The target is a Zn/Mn-family metal ABC transporter solute-binding protein from Vibrio quintilis: MIKADPADADYFRKRGNAYIQKLEKLNVWAKQKFAAIPQSQRKVLTSHDAFGYFGAEYGVKFLSPLGFSTEAQASANDVGELIQQLKSEHIHAYFIENQTDPRLVKQIAAASGAKAGGELYPEALTGKNGDAPTYVDAFTHNVDVMAASMK

The starting design is a 72-residue minibinder: SLEEEARAEIEKVERNGVSQEEFKAFLKSYPKAARLMLMKTFAIAIRDGAPFSKRDIEAILNAIESVLTEPQ

A model of the two together, with the target as the first chain:
């Protein structure tokens, strides 16, 4: 049993603070990137509904044709409703998620007039062998690519 | 809510402890944006003196570093 003492408490407080500062800097930076963009323009189409937490935290509306499961096929009714929503909300950009099939999202984008915004790292998927970015690189890439397309 | 899930995990660690690999797996079970919030929440709990053992604090902080620096 390691006894708690003031030096240990101070050490852990300082270590915790270092991670808080790093994570807050990243979070604040992301919030500021999107805050510079009118909320009506913070809307994107992606191939999969993997950005729910991201959207909630940063005020970005995500629509996707495969919002129920990455393995589910959208019905014709689901696709029609999504196209109508994209048009009515004036959603301007779509994104291809790296390592996913982009064909359906491209068809829906063409039908609604949305333009290619770029390629995103998936929020839920992890990369394979050697090509995978670090967490920080993947997160910052996605923020930068989305924010650039919303202007 | 993610906040409720984080509080539940804090309580579980207080009761049962955690290994580095267990906490890393917990973080990786969430999408990347949620991981940011969870890592921040646990770092704040440690700063604010949550009743974790020294071993559990080391496990949590080492897992956070691993998640941040390893290929995703």
């Amino acid at each position: 049993m390691i006894k708690a003492d003031p030096a240990d408490a101070d050490y852990f407080r300082k270590r915790g603070n270092a991670y808080i500062q790093k994570l807050e800097k990243l979070n604040v930076w992301a919030k500021q990137k999107f805050a510079a963009i009118p909320q009506s323009q913070r809307k994107v189409l992606t191939s999969h509904d993997a950005f729910g937490y991201f959207g909630a935290e940063y005020g970005v509306k995500f629509l996707s044709p495969l919002g129920f499961s990455t393995e589910a096929q959208a019905s014709a009714n689901d696709v029609g409703e999504l196209i109508q929503q994209l048009k009515s909300e004036h959603i301007h950009a779509y994104f291809i998620e790296n390592q996913t099939d982009p064909r359906l999202v491209k068809q829906i984008a063409a039908a609604s007039g949305a333009k290619a915004g770029g390629e995103l790292y998936p929020e839920a998927l992890t990369g394979k062998n050697g090509d995978a970015p670090t967490y920080v690189d993947a997160f910052t890439h996605n923020v930068d690519v989305m924010a650039a397309s919303m202007k | 809510s993610l906040e409720e899930e984080a509080r539940a995990e804090i309580e579980k660690v207080e009761r049962n402890g955690v290994s580095q690999e267990e906490f890393k797996a917990f973080l990786k079970s969430y999408p990347k944006a949620a991981r940011l919030m969870l890592m921040k929440t646990f770092a704040i709990a440690i700063r604010d003196g949550a009743p974790f053992s020294k071993r559990d604090i080391e496990a949590i902080l080492n897992a956070i570093e691993s998640v941040l620096t390893e290929p995703q």

The site is largely helical. Target Phe12, Tyr19, Ile20 and Leu23 form a hydrophobic strip bordered by charged residues, leading to an aromatic region around Tyr53, Phe54, Tyr135 and Phe139. The binder lays its helices 3 and 4 along this surface. All structures and outcomes here are computed, from evaluating modelled interfaces, rather than measured.

## Mutant 1: Tyr30→Arg and Ala33→Gly

In the model, swapping Tyr30→Arg and Ala33→Gly in the binder appears to compromise binding. Loop residue 30 only grazes target Tyr53, and arginine finds no lasting partner. Ala33, in helix 3, rests against target Tyr53 and Phe54. Glycine keeps the backbone hydrogen bond to target Glu123 but loses that packing, while binder Lys32 loses hydrogen bonds to the target backbone. The missing methyl group may matter, but the swaps are not tested separately. The starting design remains the running best.

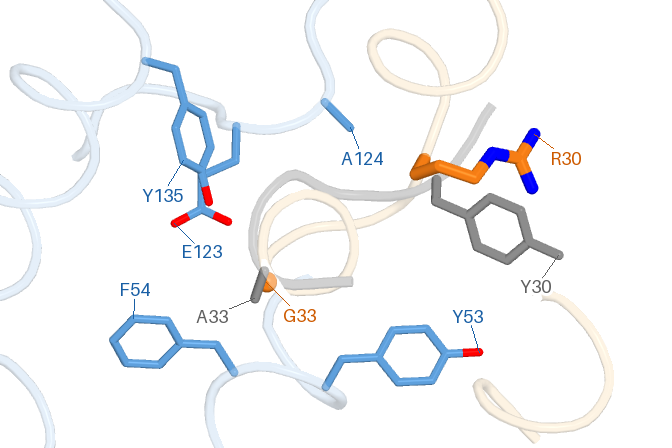
Ala33→Gly and Tyr30→Arg near target Tyr53, Phe54 and Glu123, with old side chains gray, new ones orange and target residues blue. In every panel, a dashed line is a polar contact in that particular model; the text counts only contacts that most of the models share.

## Mutant 2: Met37→Asn and Met39→Ile

The Met37→Asn, Met39→Ile mutant is predicted to bind far worse. Both positions lie in helix 3, where Met37 brushes target Asn27 and Glu57, and Met39 packs against target Leu23 and Tyr135. The mutant cannot be placed reliably, so its contacts are unknown. Either a polar asparagine or a stiffer, branched isoleucine could disturb a fit that flexible methionines allow.

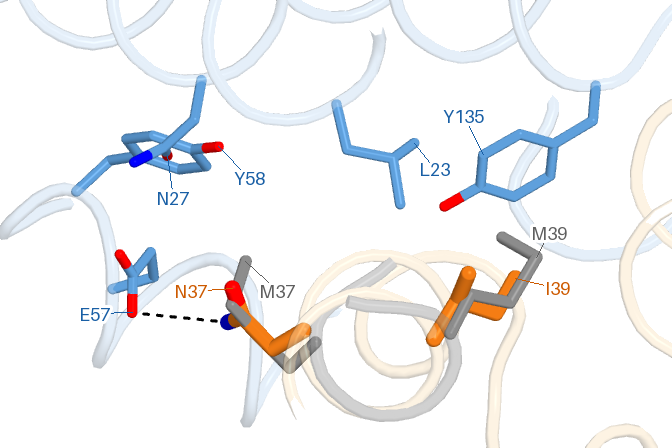
Met39→Ile and Met37→Asn with target Leu23, Asn27, Glu57 and Tyr135.

## Mutant 3: Val67→Leu

For Val67→Leu, predicted binding deteriorates. Either side chain at this helix 4 position only skims target Tyr135, so the local contacts do not explain the result. Elsewhere, amid gains and losses, binder Leu36 loses its backbone hydrogen bond to target Tyr135 and binder Leu61 leaves target Tyr19, suggesting an indirect shift.

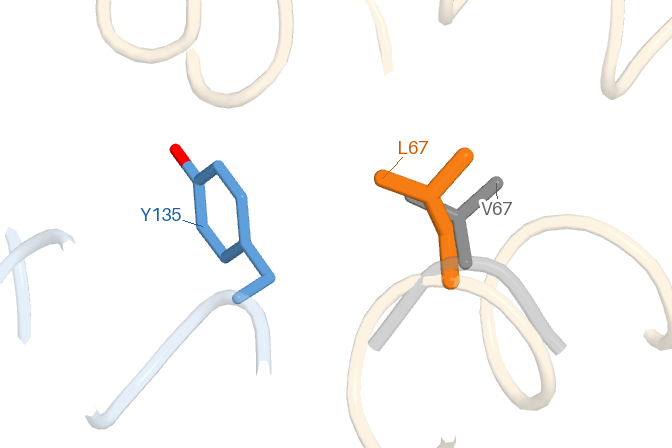
Val67→Leu beside target Tyr135.

## Mutant 4: Ala43→Gly and Leu68→Gln

With Ala43→Gly and Leu68→Gln, computed affinity falls sharply. Ala43 in helix 3 sits against target Ile20, and Leu68 in helix 4 nestles among target Tyr19, Leu23 and Tyr135. No trustworthy bound arrangement emerges for the mutant. Glycine tends to destabilize helices, and glutamine brings a polar group to a hydrophobic patch, so either could be responsible.

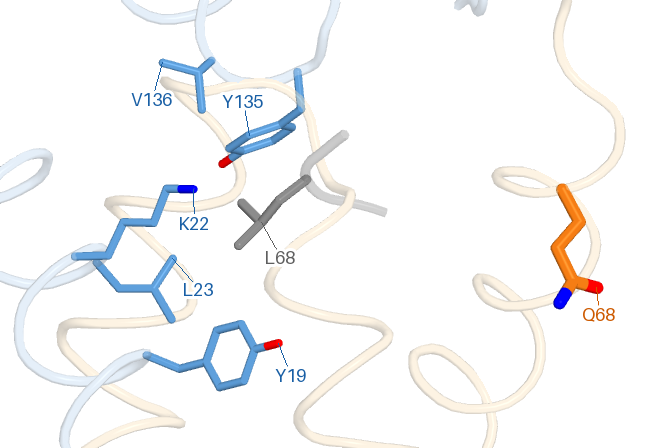
Leu68→Gln, overlaid on the earlier design's pose, with target Tyr19, Leu23 and Tyr135.

## Mutant 5: Lys40→Arg and Leu61→Ile

Applied together, Lys40→Arg and Leu61→Ile are predicted to be highly detrimental to binding. In helix 3, arginine preserves lysine's packing and its salt bridge to target Glu24. In helix 4, isoleucine still meets target Arg15 and Tyr19. Binder Ile46 loses contact with target Phe12, but that hardly explains so large a drop.

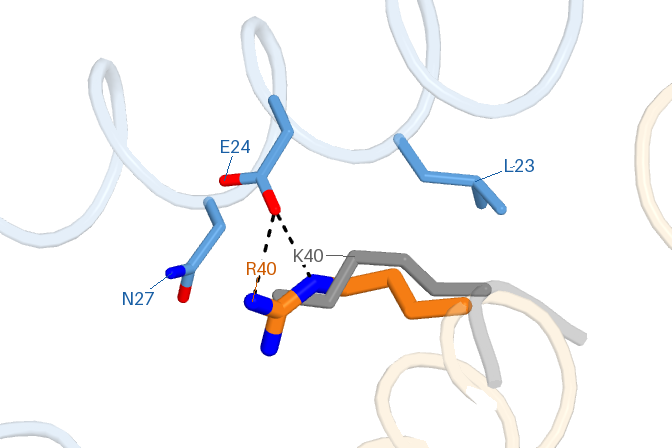
Lys40→Arg with target Leu23, Glu24 and Asn27.

## Mutant 6: Ile64→Trp

The modelled grip of the Ile64→Trp mutant loosens greatly. Ile64, in helix 4, lies against target Tyr19, whereas the tryptophan version has no dependable placement on the target. The indole ring is probably too large for the space between the helices.

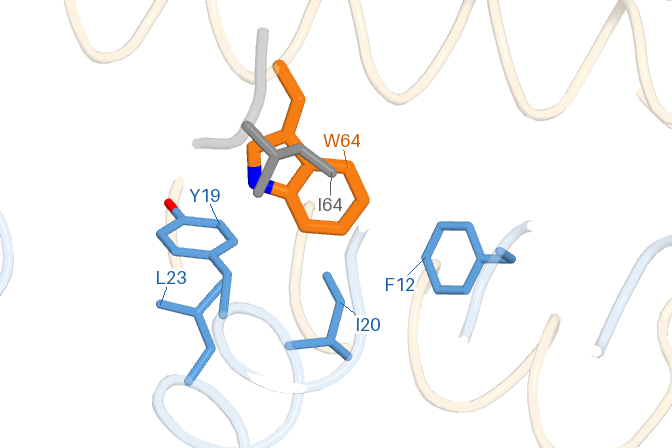
Ile64→Trp with target Phe12, Tyr19, Ile20 and Leu23.

## Mutant 7: Ser19→Asp and Lys32→Val

In the model, Ser19→Asp with Lys32→Val appears to boost binding. Binder loop position 19 has no persistent target contact in either form. Lys32, at the start of helix 3, hydrogen-bonds to the backbone of target Pro122, Glu123 and Leu125. Valine instead makes a backbone-to-backbone bond with Pro122, stays against target Glu123 and Tyr135, and trades packing at target Ala138 for Pro122 and Phe139. A nonpolar side chain plausibly suits this ring-lined pocket by avoiding the cost of burying a charge, though Asp19 may also contribute. Both swaps enter the running best.

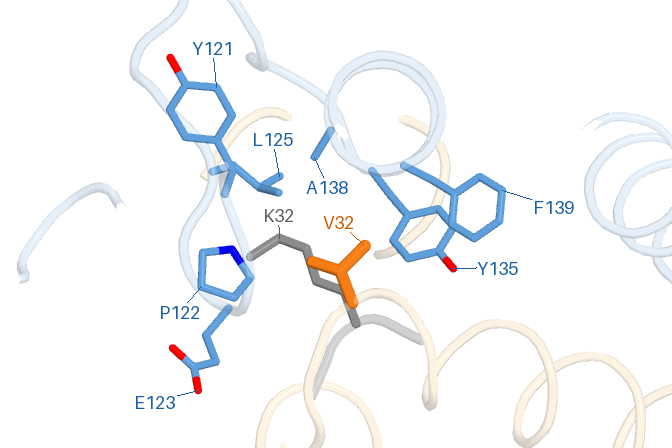
Lys32→Val among target Pro122, Glu123, Tyr135 and Phe139.

## Mutant 8: Leu36→Phe

The Leu36→Phe mutant is expected to bind far worse than the new running best. Leu36, in helix 3, fits among target Leu23, Leu26, Asn27 and Phe139. Phenylalanine keeps most of these neighbours but leans on target Tyr135 instead of Phe139. Its larger, rigid ring may not seat properly here.

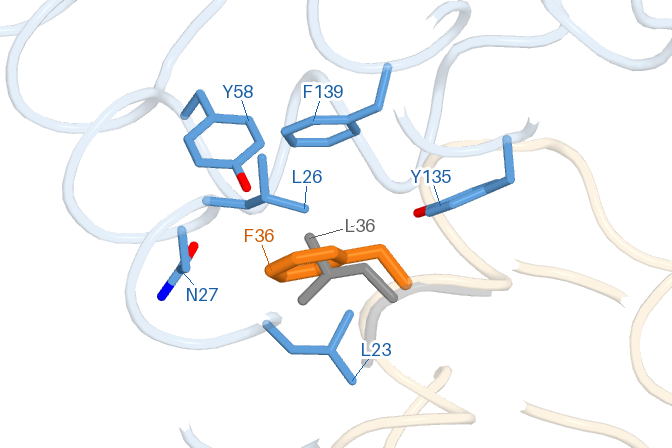
Leu36→Phe with target Leu23, Leu26, Asn27, Tyr135 and Phe139.

## Mutant 9: Val32→Ile and Thr69→Glu

For Val32→Ile with Thr69→Glu, predicted binding improves. Isoleucine keeps all of valine's contacts and may fill the pocket more fully. In helix 4, Thr69 scarcely reaches target Thr134, while glutamate forms a salt bridge with target Lys22. Nearby, binder Glu65 exchanges a hydrogen bond to target Tyr19 for a salt bridge to target Arg15. Packing, charge pairing or both could account for the gain, and both swaps are carried forward.

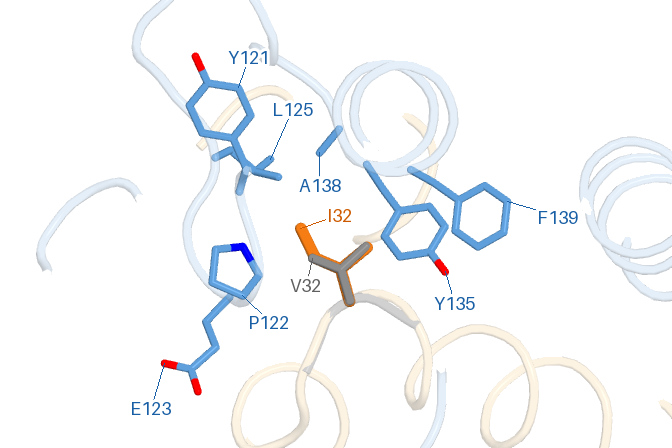
Val32→Ile among target Pro122, Glu123, Tyr135 and Phe139.

## Mutant 10: Glu58→Phe

With Glu58→Phe, computed affinity is roughly maintained. This helix 4 position keeps its contact with target Phe12, and the ring also reaches target Tyr11. The added aromatic contact brings no clear benefit, so the running best keeps glutamate.

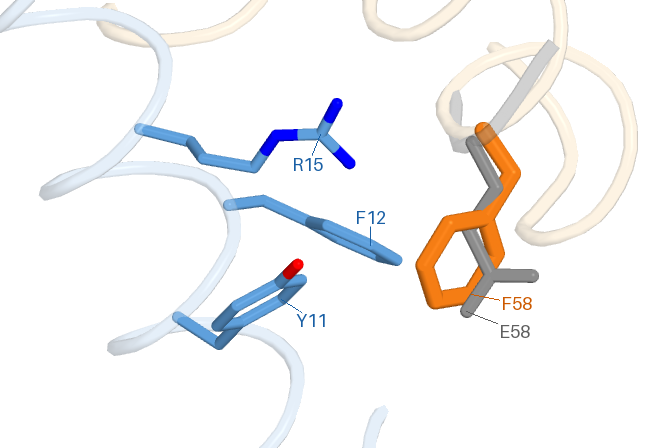
Glu58→Phe beside target Tyr11, Phe12 and Arg15.

## Mutant 11: Leu36→Gly and Asn62→Gln

Together, Leu36→Gly and Asn62→Gln are predicted to be about neutral for binding. Glycine gives up leucine's packing but retains the backbone hydrogen bond to target Tyr135. In helix 4, glutamine loses asparagine's hydrogen bond to target Arg15. New contacts from binder Glu5 and Pro31 to target Tyr53 may compensate. Position 36 seems to tolerate lost bulk better than added bulk. Neither swap is kept.

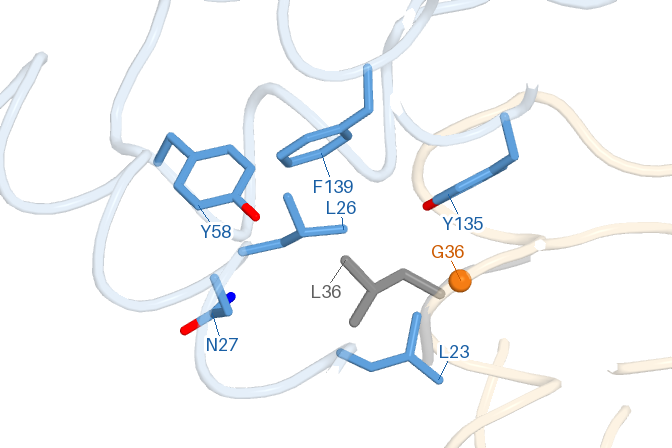
Leu36→Gly with target Leu23, Leu26, Tyr135 and Phe139.

## Mutant 12: Leu36→Phe and Arg47→Leu

The modelled grip of the Leu36→Phe, Arg47→Leu mutant loosens markedly. Phe36 retains only target Leu23 as a partner, losing even the backbone bond to target Tyr135. Further along helix 3, Leu47 adds target Arg13 and Gly16 to arginine's contacts with Asn17 and Ile20. Phenylalanine is the likelier cause, given its earlier effect alone.

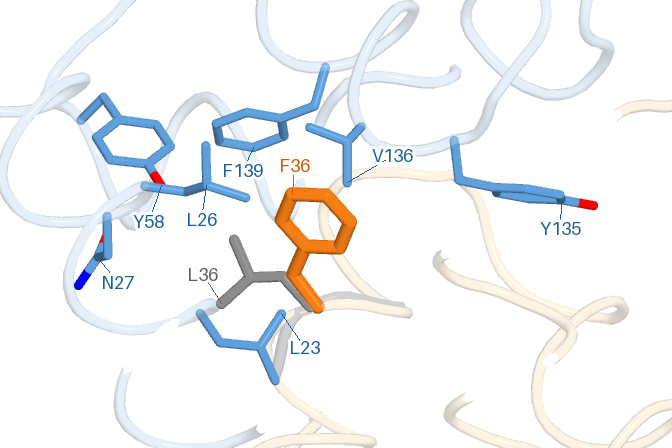
Leu36→Phe near target Leu23, Asn27, Tyr135 and Phe139.

## Mutant 13: Ile44→Leu and Lys54→Leu

In the model, Ile44→Leu with Lys54→Leu appears to be neutral. Position 44 in helix 3 stays against target Ile20. In helix 4, Leu54 forfeits the salt bridge to target Asp8, keeps target Phe12 and picks up target Ala4. Nonpolar contact may offset the lost charge pair. The running best is unchanged.

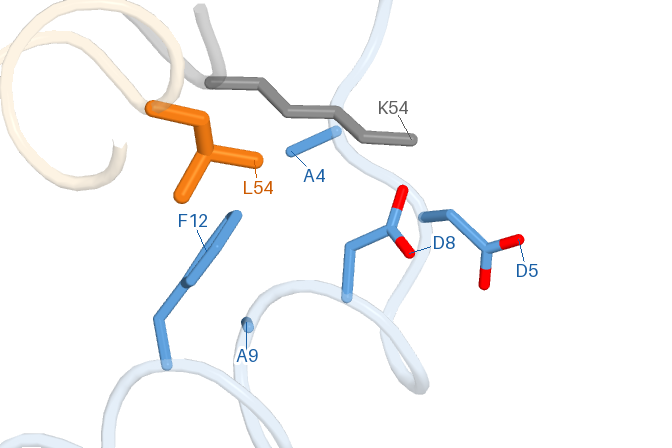
Lys54→Leu with target Ala4, Asp8 and Phe12.

## Mutant 14: Glu65→Phe and Glu69→Tyr

The Glu65→Phe, Glu69→Tyr mutant is predicted to bind about the same. Helix 4 loses its salt bridges to target Arg15 and Lys22. Phe65 makes only glancing contact with target Tyr19, while Tyr69 lies along target Lys22. These bridges seem replaceable, perhaps because water competes for charges at the rim of an interface. The glutamates stay in the running best.

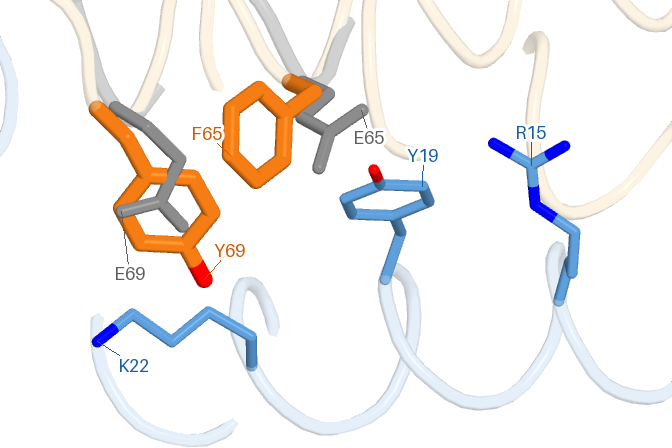
Glu69→Tyr and Glu65→Phe with target Arg15, Tyr19 and Lys22.

## Mutant 15: Met37→Leu

For Met37→Leu, predicted binding is essentially unchanged. In the running best, this helix 3 methionine rests on target Tyr53. Leucine, similar in size and also nonpolar, does likewise and is not adopted.

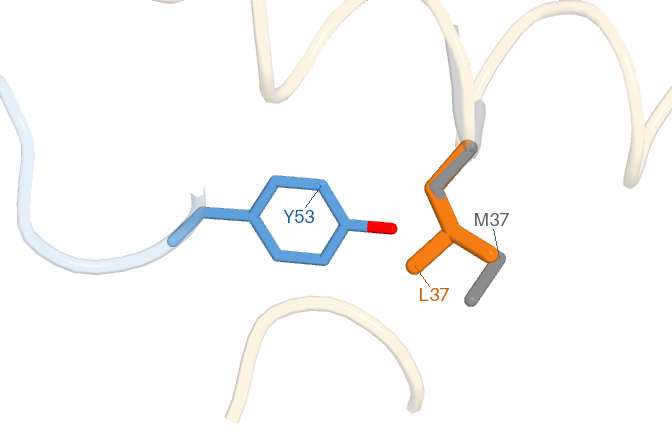
Met37→Leu beside target Tyr53.

## Mutant 16: Ala34→Asp

With Ala34→Asp, computed affinity improves. Both side chains touch target Tyr53, and the new contact is elsewhere, between binder Ile32 and target Ala138. Aspartate often stabilizes the first turn of a helix, so it may help helix 3 seat Ile32, although the contacts do not establish this. The swap is kept.

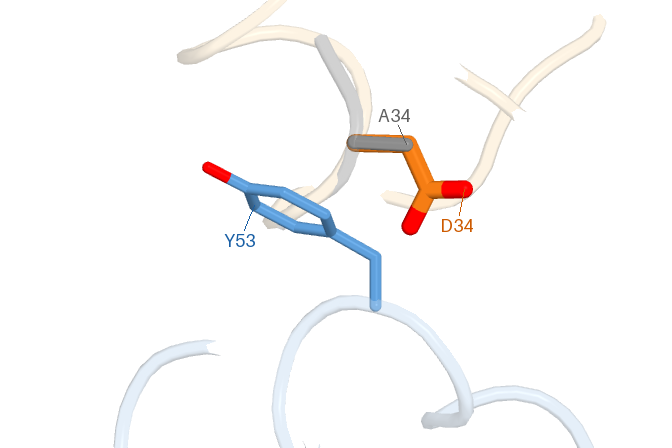
Ala34→Asp beside target Tyr53.

## The final design and what the target wants

The overall best is mutant 16, which carries Ser19→Asp, Lys32→Ile, Ala34→Asp and Thr69→Glu. Its interface is modelled with confidence, and it is predicted to bind far better than the start.

Final sequence: SLEEEARAEIEKVERNGVDQEEFKAFLKSYPIADRLMLMKTFAIAIRDGAPFSKRDIEAILNAIESVLEEPQ

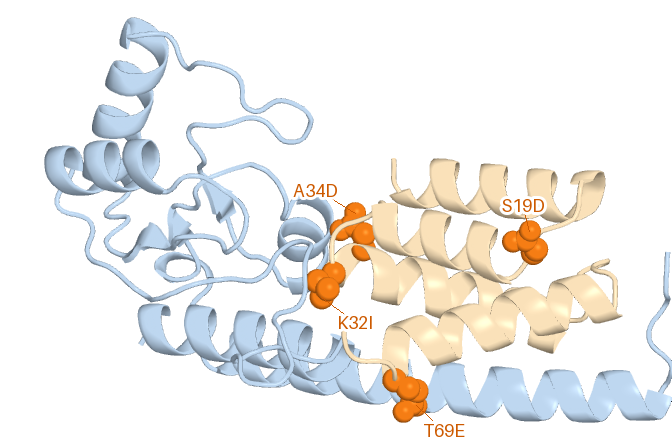
The final complex, with the target pale blue, the binder pale orange and side chains that differ from the start as orange spheres.

The predictions favor a branched, nonpolar side chain at binder position 32, in the pocket formed by target Pro122, Tyr135, Ala138 and Phe139, although both gains there come with a second swap. Aspartate at binder position 34 helps as a single swap. Binder Met39, Ala43, Leu61, Ile64 and Leu68 cover the target's hydrophobic strip and are best left as they are, since every mutant altering one fares far worse, though only Ile64 is tested alone.

At the rim, binder Lys40, Lys54, Glu65 and Glu69 complement target Glu24, Asp8, Arg15 and Lys22. The last three of these binder positions, like position 58, accept the more hydrophobic replacements tried, without clear gain. The predictions argue most clearly against phenylalanine at binder position 36 and tryptophan at 64, and even the modest enlargement of Val67 to leucine is unfavorable. They favor a compact, mostly aliphatic binder face, with large rings kept out of its centre.